Nanobody substitutions against a CIA30 family protein

A site made mostly of β-strand asks a binder to satisfy exposed backbone groups while fitting among polar, charged and hydrophobic side chains. That was the problem posed to a nanobody (VHH) by a CIA30 family protein from Flavobacteriales. All structures here were computed models, and the binding outcomes were predicted from them rather than measured.

Target sequence: MIFSANAEENKNWSIVNDGVMGGLSKGYLESTANYMLFKGSVSTANYGGFTSAVLRFNPISVEPKQKVQLKLKGDGRSFQFRVKADSRESYSYITSFETNGDWQTITLPLSSFYPSFRGRTLQRPNFNHDILSEVTILIANKKNEDFELLISEISTVD

Starting nanobody: QVQLQESGGGLVQAGESLRLSCAASGGISSIDNMGWFRQAPGKEREFVASINLPFDIVYAMDFVKGRFTISRDNSKNTLYLQMNSLKPEDTAVYYCAAGFSSRGPFREESYDYWGQGTQVTVSS

This is the structural model for those sequences.
């Protein structure tokens, strides 16, 4: 189990906005007993265009054949899920997923996560590490939009 | 032209399992999504689960409570729906669908090809 929503675990998420690059996007986190709410606005102004929620944790063991399972309710928008084996690496392993306005279980094979740095896909293998220490949910659809995503659970499954 | 043929439906008692199959043929190499929809008597057809073929991302509606597992064979020609712990409310015609659309994996409009459906009836 990477994340199961409750008052204590919800506090472990942090927001990273494109303001670190001069952008104007703003994300927010609201805690409930049953889910963590990630919401806000994305602006493409000032070379921006993203906001994200980041969760760091003590390293967990994984196998590349395993999958990440998300229990969430989106608003019909696309989001990225990102993982890191080692927080010291400059690049992330990413995949995108769709939402439909209702509660869904989404299963993302770890082996399908491709390496990316600053929006550029790297010429390196997809995820093949044996640990995870960080996950990120990010919205960056190259347009101005308001968004809402409810997250109840993130886990690894076989 | 893609053709889809469902099989594996039937009459079962509550708590039993069924495995639906969908055999795909024709020009399937560029399909983005394959999925299952169902239509209960008197209701609109609803999305159940899908696979995004390039990335093997699985989407499943929460209302099945993890009882259904979508998968495909290694040739990518056959889509499966493993249906466990069946309930009377799962009674419906189940449809296999395949699509090239970039509109995502959930809407009927995203799917260009449809099977004729297979009946699943769950008795109490």
């Amino acid at each position: 189990m990477i994340f199961s929503a409750n008052a204590e675990e919800n506090k472990n998420w942090s927001i990273v906005n494109d303001g670190v690059m001069g952008g104007l996007s703003k994300g927010y986190l609201e805690s409930t007993a049953n889910y963590m709410l990630f919401k806000g606005s994305v602006s493409t102004a000032n070379y921006g265009g993203f906001t994200s929620a980041v969760l760091r944790f003590n390293p967990i063991s994984v196998e590349p054949k395993q999958k990440v399972q998300l229990k969430l309710k989106g608003d019909g928008r696309s989001f990225q899920f990102r993982v890191k084996a080692d927080s010291r690496e400059s690049y992330s392993y990413i995949t995108s997923f769709e939402t439909n306005g209702d509660w869904q279980t989404i299963t993302l094979p770890l082996s399908s996560f491709y390496p990316s740095f600053r929006g550029r896909t790297l010429q390196r293998p997809n995820f093949n590490h044996d640990i995870l220490s960080e996950v990120t949910i990010l919205i960056a659809n190259k347009k101005n939009e308001d968004f809402e995503l409810l997250i109840s659970e993130i886990s690894t499954v076989d | 032209q893609v053709q889809l043929q469902e099989s594996g439906g039937g009459l079962v008692q509550a708590g039993e399992s069924l495995r639906l199959s969908c055999a795909a043929s024709g020009g399937i190499s560029s399909i983005d999504n394959m999925g299952w929809f169902r239509q209960a008597p008197g209701k609109e057809r609803e999305f159940v689960a899908s696979i995004n073929l390039p990335f093997d991302i699985v989407y499943a509606m929460d209302f099945v409570k993890g009882r259904f597992t979508i998968s495909r064979d290694n040739s990518k020609n056959t889509l499966y729906l493993q249906m466990n712990s069946l309930k009377p409310e799962d009674t419906a015609v189940y449809y296999c669908a395949a699509g090239f659309s970039s509109r995502g994996p959930f809407r009927e409009e995203s799917y260009d090809y449809w099977g004729q459906g297979t009946q699943v009836t769950v008795s109490s």

Residues were numbered sequentially along each chain, not by an antibody scheme. In the starting model, binder Val58, Ala60 and Asp62 formed backbone hydrogen bonds with target Thr107, Thr105 and Trp103, respectively, much as paired strands do. Side chains from CDR2 and CDR3 rested on the neighboring surface. Each trial altered the best nanobody so far, called the baseline, and was compared with it.

The bottom line on V58E in trial 1 was improved predicted binding. In CDR2, Val58 had contributed a backbone hydrogen bond with target Thr107. Glutamate kept that bond, packed against Thr107 and formed a salt bridge with target Lys67. Pairing with this positive charge probably accounted for the gain. V58E entered the baseline.

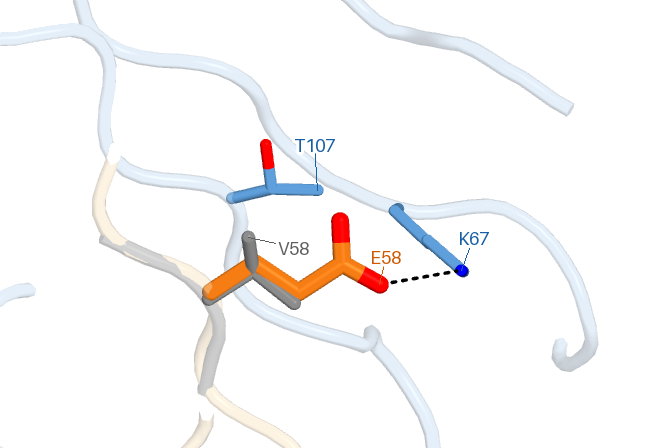
V58E, with the old side chain in gray, the new one in orange, and target Lys67 and Thr107 in blue. Here and below, any dashes link polar atoms that lie close in one sampled model; the description keeps to bonds found in a majority of the models.

Predicted affinity after D56G in trial 2 was essentially unchanged. Asp56 in CDR2 had only grazed target Thr107 and Pro109, and glycine did the same. The carboxylate apparently contributed little at this margin of the site, and the substitution was not kept.

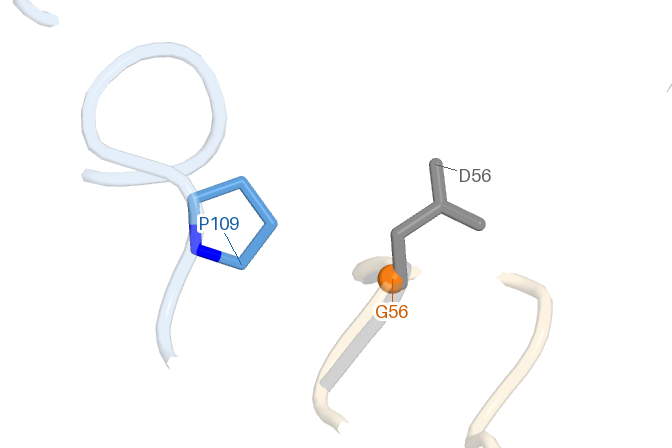
D56G beside target Pro109.

In trial 3, I57V was predicted to disfavor complex formation. Both isoleucine and valine at this CDR2 position lay against target Leu108. Valine is one carbon smaller, so it may have filled the space beside the leucine less completely even though the contact survived. The baseline kept Ile57.

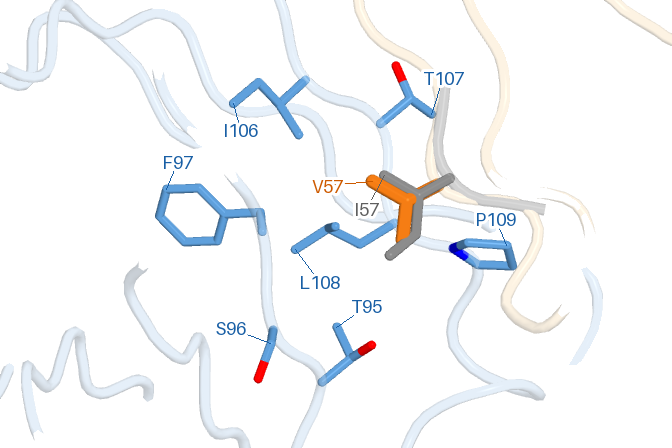
I57V among target Thr95, Phe97, Ile106 and Leu108.

For I57H in trial 4, the net result was little change in predicted binding. Histidine preserved the contact with target Leu108, packed against and hydrogen-bonded to target Thr95, and bonded to the backbone of target Ser96. Meanwhile, binder Phe55 lost its backbone hydrogen bond to target Ser112. That loss, along with the cost of stripping water from a polar ring, may have offset the new bonds. Ile57 stayed.

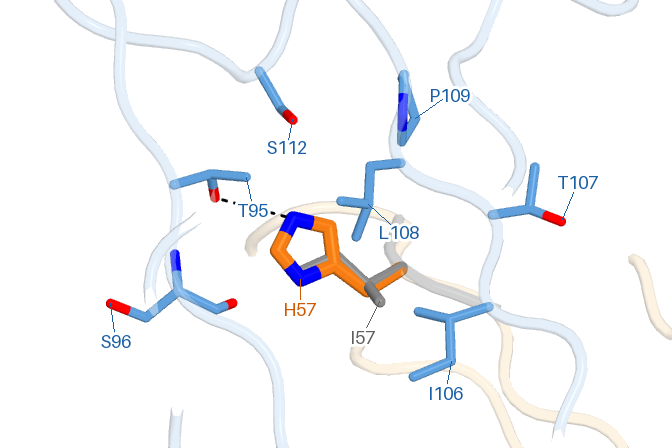
I57H with target Thr95, Ser96, Leu108 and Ser112.

Modeled affinity after F55G in trial 5 was sharply reduced. Phe55 in CDR2 had rested against target Ser112 and hydrogen-bonded to it through the binder backbone. The variant could not be placed reliably on the target and was dropped. Removing the side chain may have both cost packing and left the loop too flexible.

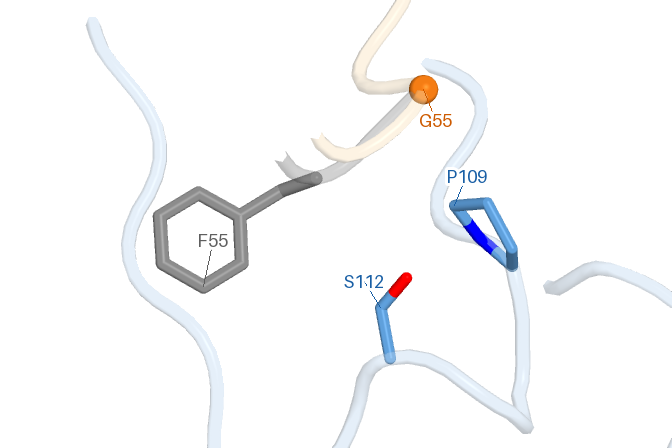
F55G laid onto the baseline pose, near target Pro109 and Ser112.

In trial 6, F55R/F106D likely disfavored complex formation, according to the prediction. Arg55 gave up the hold on target Ser112 and only skimmed the nearby surface. In CDR3, Phe106 had spread across target Glu98, Thr99, Asn100 and Gln104, whereas aspartate retained only Asn100. A small acid near target Glu98 seemed a poor replacement for a broad ring, but the trial did not separate the two effects. The pair was discarded.

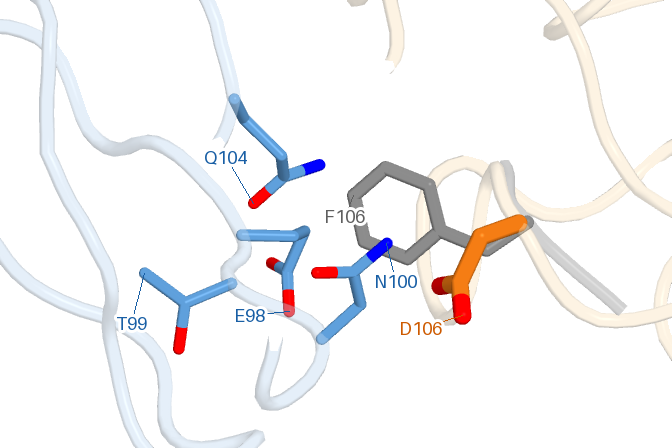
F106D with target Glu98, Thr99, Asn100 and Gln104.

The bottom line on E58D in trial 7 was much poorer predicted binding. Aspartate kept the backbone bond and packing with target Thr107 but lost the salt bridge to target Lys67. Because the two acids share a charge and differ by one methylene, reach appeared to be decisive. Glu58 remained.

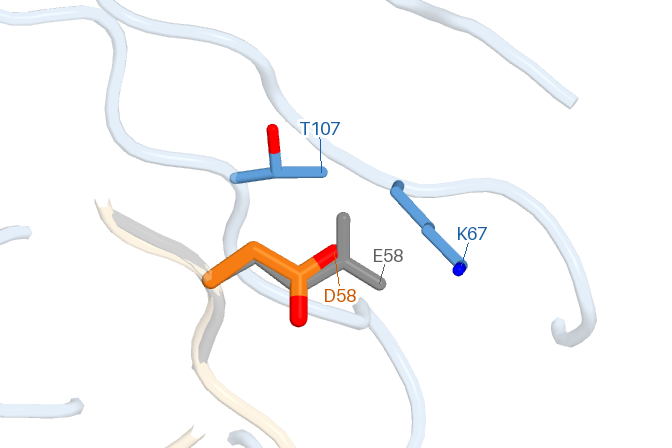
E58D with target Lys67 and Thr107.

Computed affinity after D56G/F106T in trial 8 fell steeply. Binder Asp56 had been peripheral, while Phe106 had covered the target patch around Asn100, and the variant had no dependable bound arrangement. Since D56G alone had been neutral, suspicion fell on the exchange of a large ring for threonine, although a combined effect remained possible. Neither substitution was adopted.

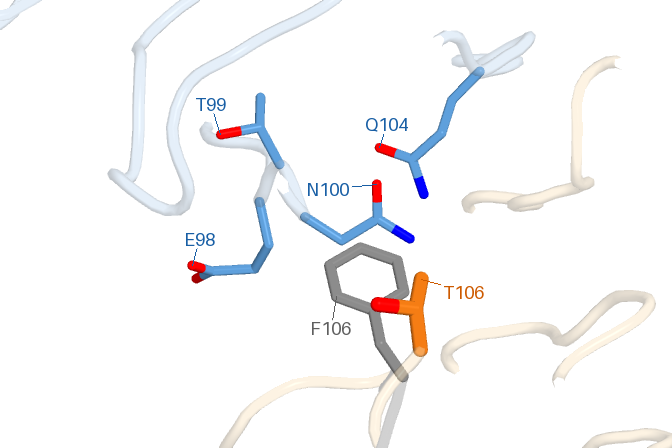
F106T laid onto the baseline pose, with target Glu98, Thr99, Asn100 and Gln104.

In trial 9, F106I was predicted to strongly disfavor complex formation. The model was too uncertain to show what replaced the ring's contacts with target Glu98, Thr99, Asn100 and Gln104. Hydrophobicity alone seemed insufficient, perhaps because a branched aliphatic chain could not lie across those residues as a flat ring had. Phe106 was retained.

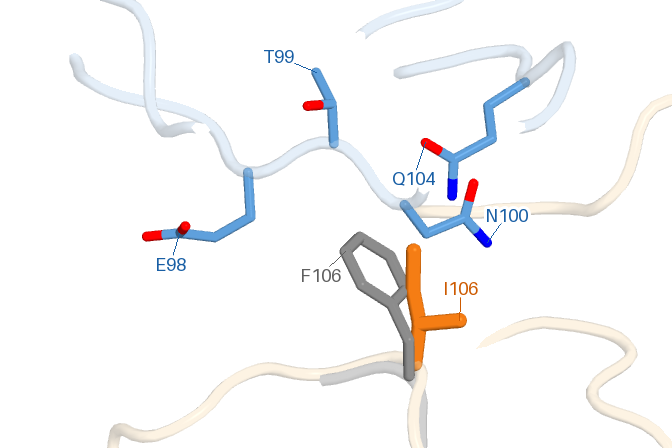
F106I superimposed on the baseline pose, with target Glu98, Thr99, Asn100 and Gln104.

For I57V/Y59F in trial 10, the upshot was far weaker predicted binding. Binder Ile57 had contacted target Leu108, while Tyr59, also in CDR2, had packed against target Glu98 and Ile106 and hydrogen-bonded to the Glu98 backbone. No trustworthy placement emerged for the variant. I57V alone had done less harm, suggesting that removal of the tyrosine hydroxyl added to the loss. The baseline stood.

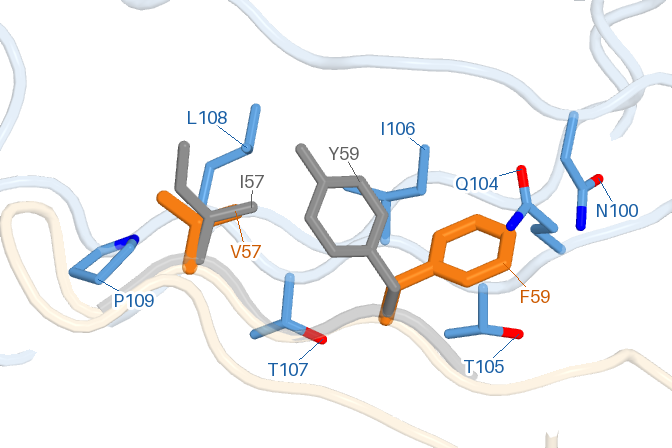
I57V/Y59F laid onto the baseline pose, near target Asn100, Gln104, Ile106 and Leu108.

Expected affinity after D56Q in trial 11 stayed about level. Like aspartate, the longer, neutral glutamine merely brushed target Thr107 and Pro109. Binder Phe55 gained a contact with target Tyr114, but this brought no evident benefit, and Asp56 was kept.

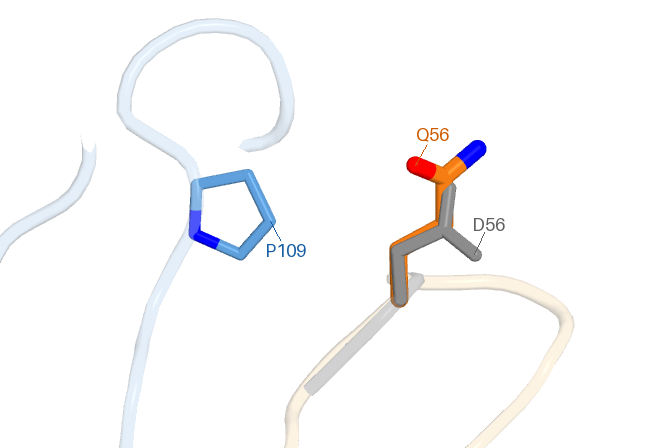
D56Q beside target Pro109.

In trial 12, the models indicated that F55R/S102A likely favored complex formation. Where Phe55 had engaged target Ser112, arginine packed against target Ser96 and hydrogen-bonded to its backbone, a role suited to a long side chain tipped with donors. Binder position 102, in CDR3, made no lasting target contact as serine or alanine. The new bond offered a possible explanation, but neither substitution was tested alone, and F55R had also belonged to an unfavorable pair. Both joined V58E in the baseline.

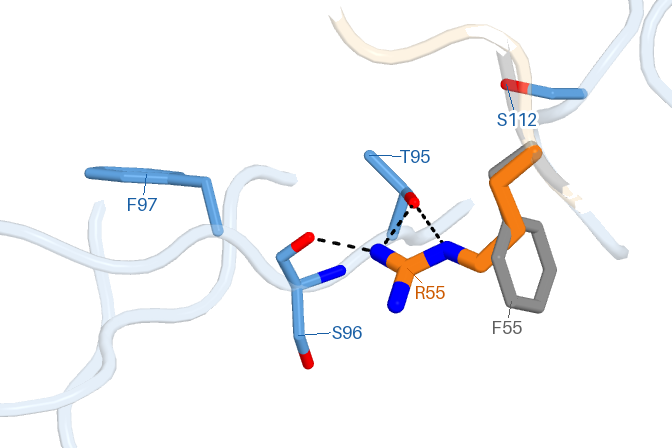
F55R with target Thr95, Ser96, Phe97 and Ser112.

The bottom line on F100R in trial 13 was stronger predicted binding. Neither phenylalanine nor arginine at this CDR3 position touched the target consistently, so contacts did not explain the gain. An effect on loop shape or a longer-range attraction to the site's acidic residues was conceivable. F100R was carried forward.

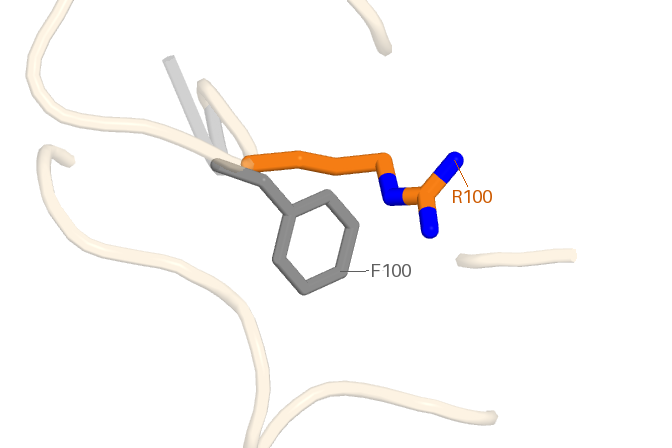
F100R, with no target residue close enough to be drawn.

Modeled affinity after D56N in trial 14 was about the same. Asparagine preserved the size of aspartate without its charge and made the same faint approach to target Thr107 and Pro109. Together with glycine and glutamine, it suggested that neither charge nor length mattered much here. The baseline was unchanged.

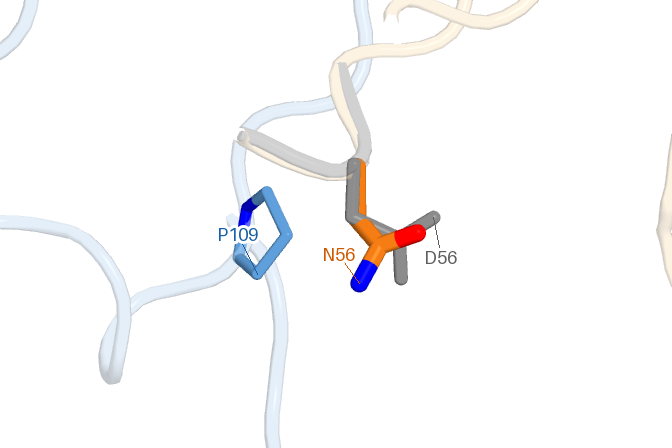
D56N beside target Pro109.

In trial 15, Y59N was expected to heavily disfavor complex formation. Tyrosine had lain against target Glu98 and Ile106 while bonding to the Glu98 backbone, and the asparagine variant could not be positioned with confidence. An amide can donate a hydrogen bond, but this one was probably too short to reach and too small to replace the ring. Tyr59 stayed.

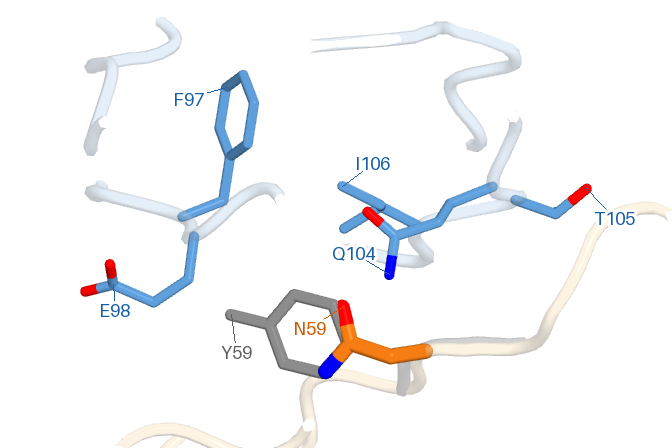
Y59N superimposed on the baseline pose, near target Phe97, Glu98 and Ile106.

For D32K in trial 16, the net result was that predicted binding was largely unaffected. This CDR1 position had no persistent target contact with either charge. In CDR3, binder Gly104 gained a backbone hydrogen bond to target Glu98 while binder Pro105 lost its packing there, possibly an even exchange. D32K was not kept.

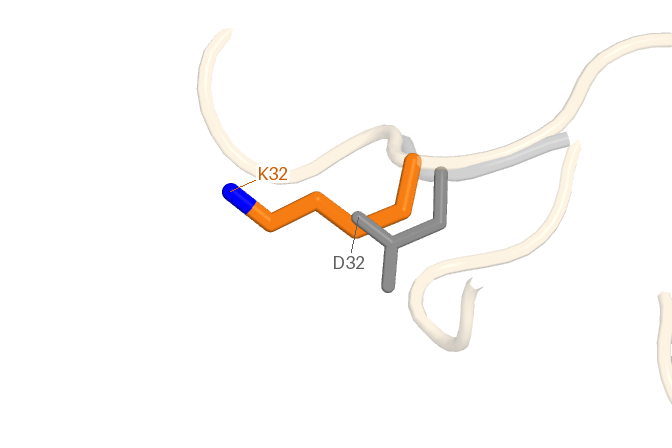
D32K, with no target residue near enough to be shown.

In trial 17, R55I/Y59V was predicted to make complex formation much less favorable. In this baseline, Arg55 only grazed target Thr95, Ser96, Pro109 and Ser112, whereas Tyr59 still held target Glu98 and Ile106. The variant yielded no reliable complex. Valine lacks both ring and hydroxyl, so the loss fitted the other Tyr59 replacements, although a contribution from R55I could not be excluded. The pair was dropped.

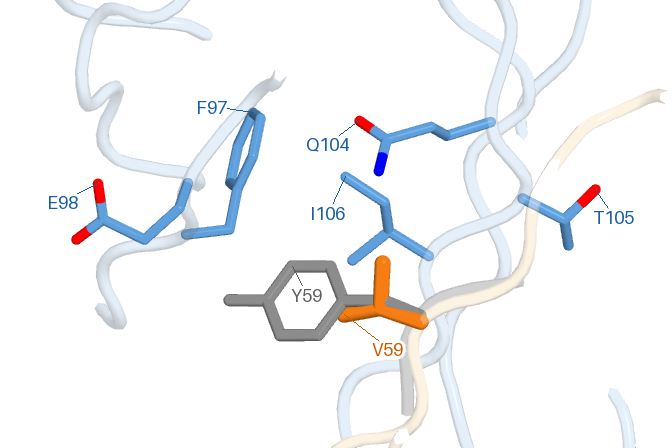
Y59V laid onto the baseline pose, near target Phe97, Glu98 and Ile106.

The best design overall was the baseline reached in trial 13, carrying F55R/V58E/F100R/S102A. Its predicted binding was far better than that of the starting nanobody, and its interface was modeled with confidence.

Final nanobody: QVQLQESGGGLVQAGESLRLSCAASGGISSIDNMGWFRQAPGKEREFVASINLPRDIEYAMDFVKGRFTISRDNSKNTLYLQMNSLKPEDTAVYYCAAGRSARGPFREESYDYWGQGTQVTVSS

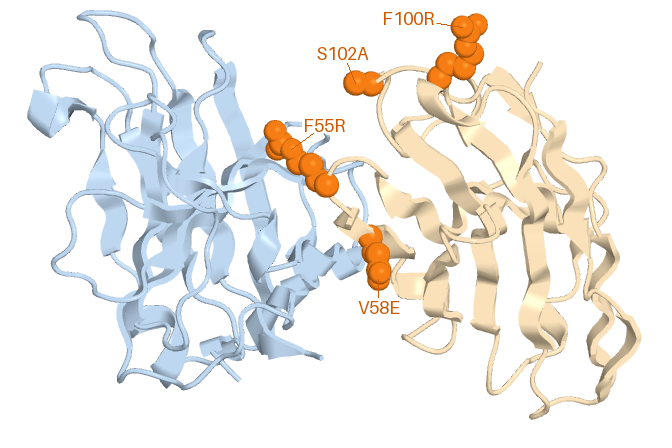
The final complex, with the target in pale blue, the binder in pale orange, and side chains that differ from the start as orange spheres.

The predictions favored a binder that paired its backbone at positions 58, 60 and 62 with target Thr107, Thr105 and Trp103, then reinforced that pairing with side chains of suitable reach and shape. Binder position 58 called for glutamate, long enough to meet target Lys67. Position 59 called for tyrosine, with its ring against target Glu98 and Ile106 and its hydroxyl at the Glu98 backbone. Position 106 did best with phenylalanine across the target patch around Asn100, and position 57 accepted isoleucine or histidine against target Leu108.

Outside that core, the predictions favored binder Arg55 and Ala102 as a pair, and also Arg100, though none held a firm target contact in the final model. Binder positions 32 and 56 tolerated the substitutions tried. The changes to avoid were glycine at position 55, valine at 57, a shorter acid at 58, and replacement of Tyr59 or Phe106. At this site, preserving charge or hydrophobicity was not enough to maintain predicted binding when a core side chain lost its length or shape.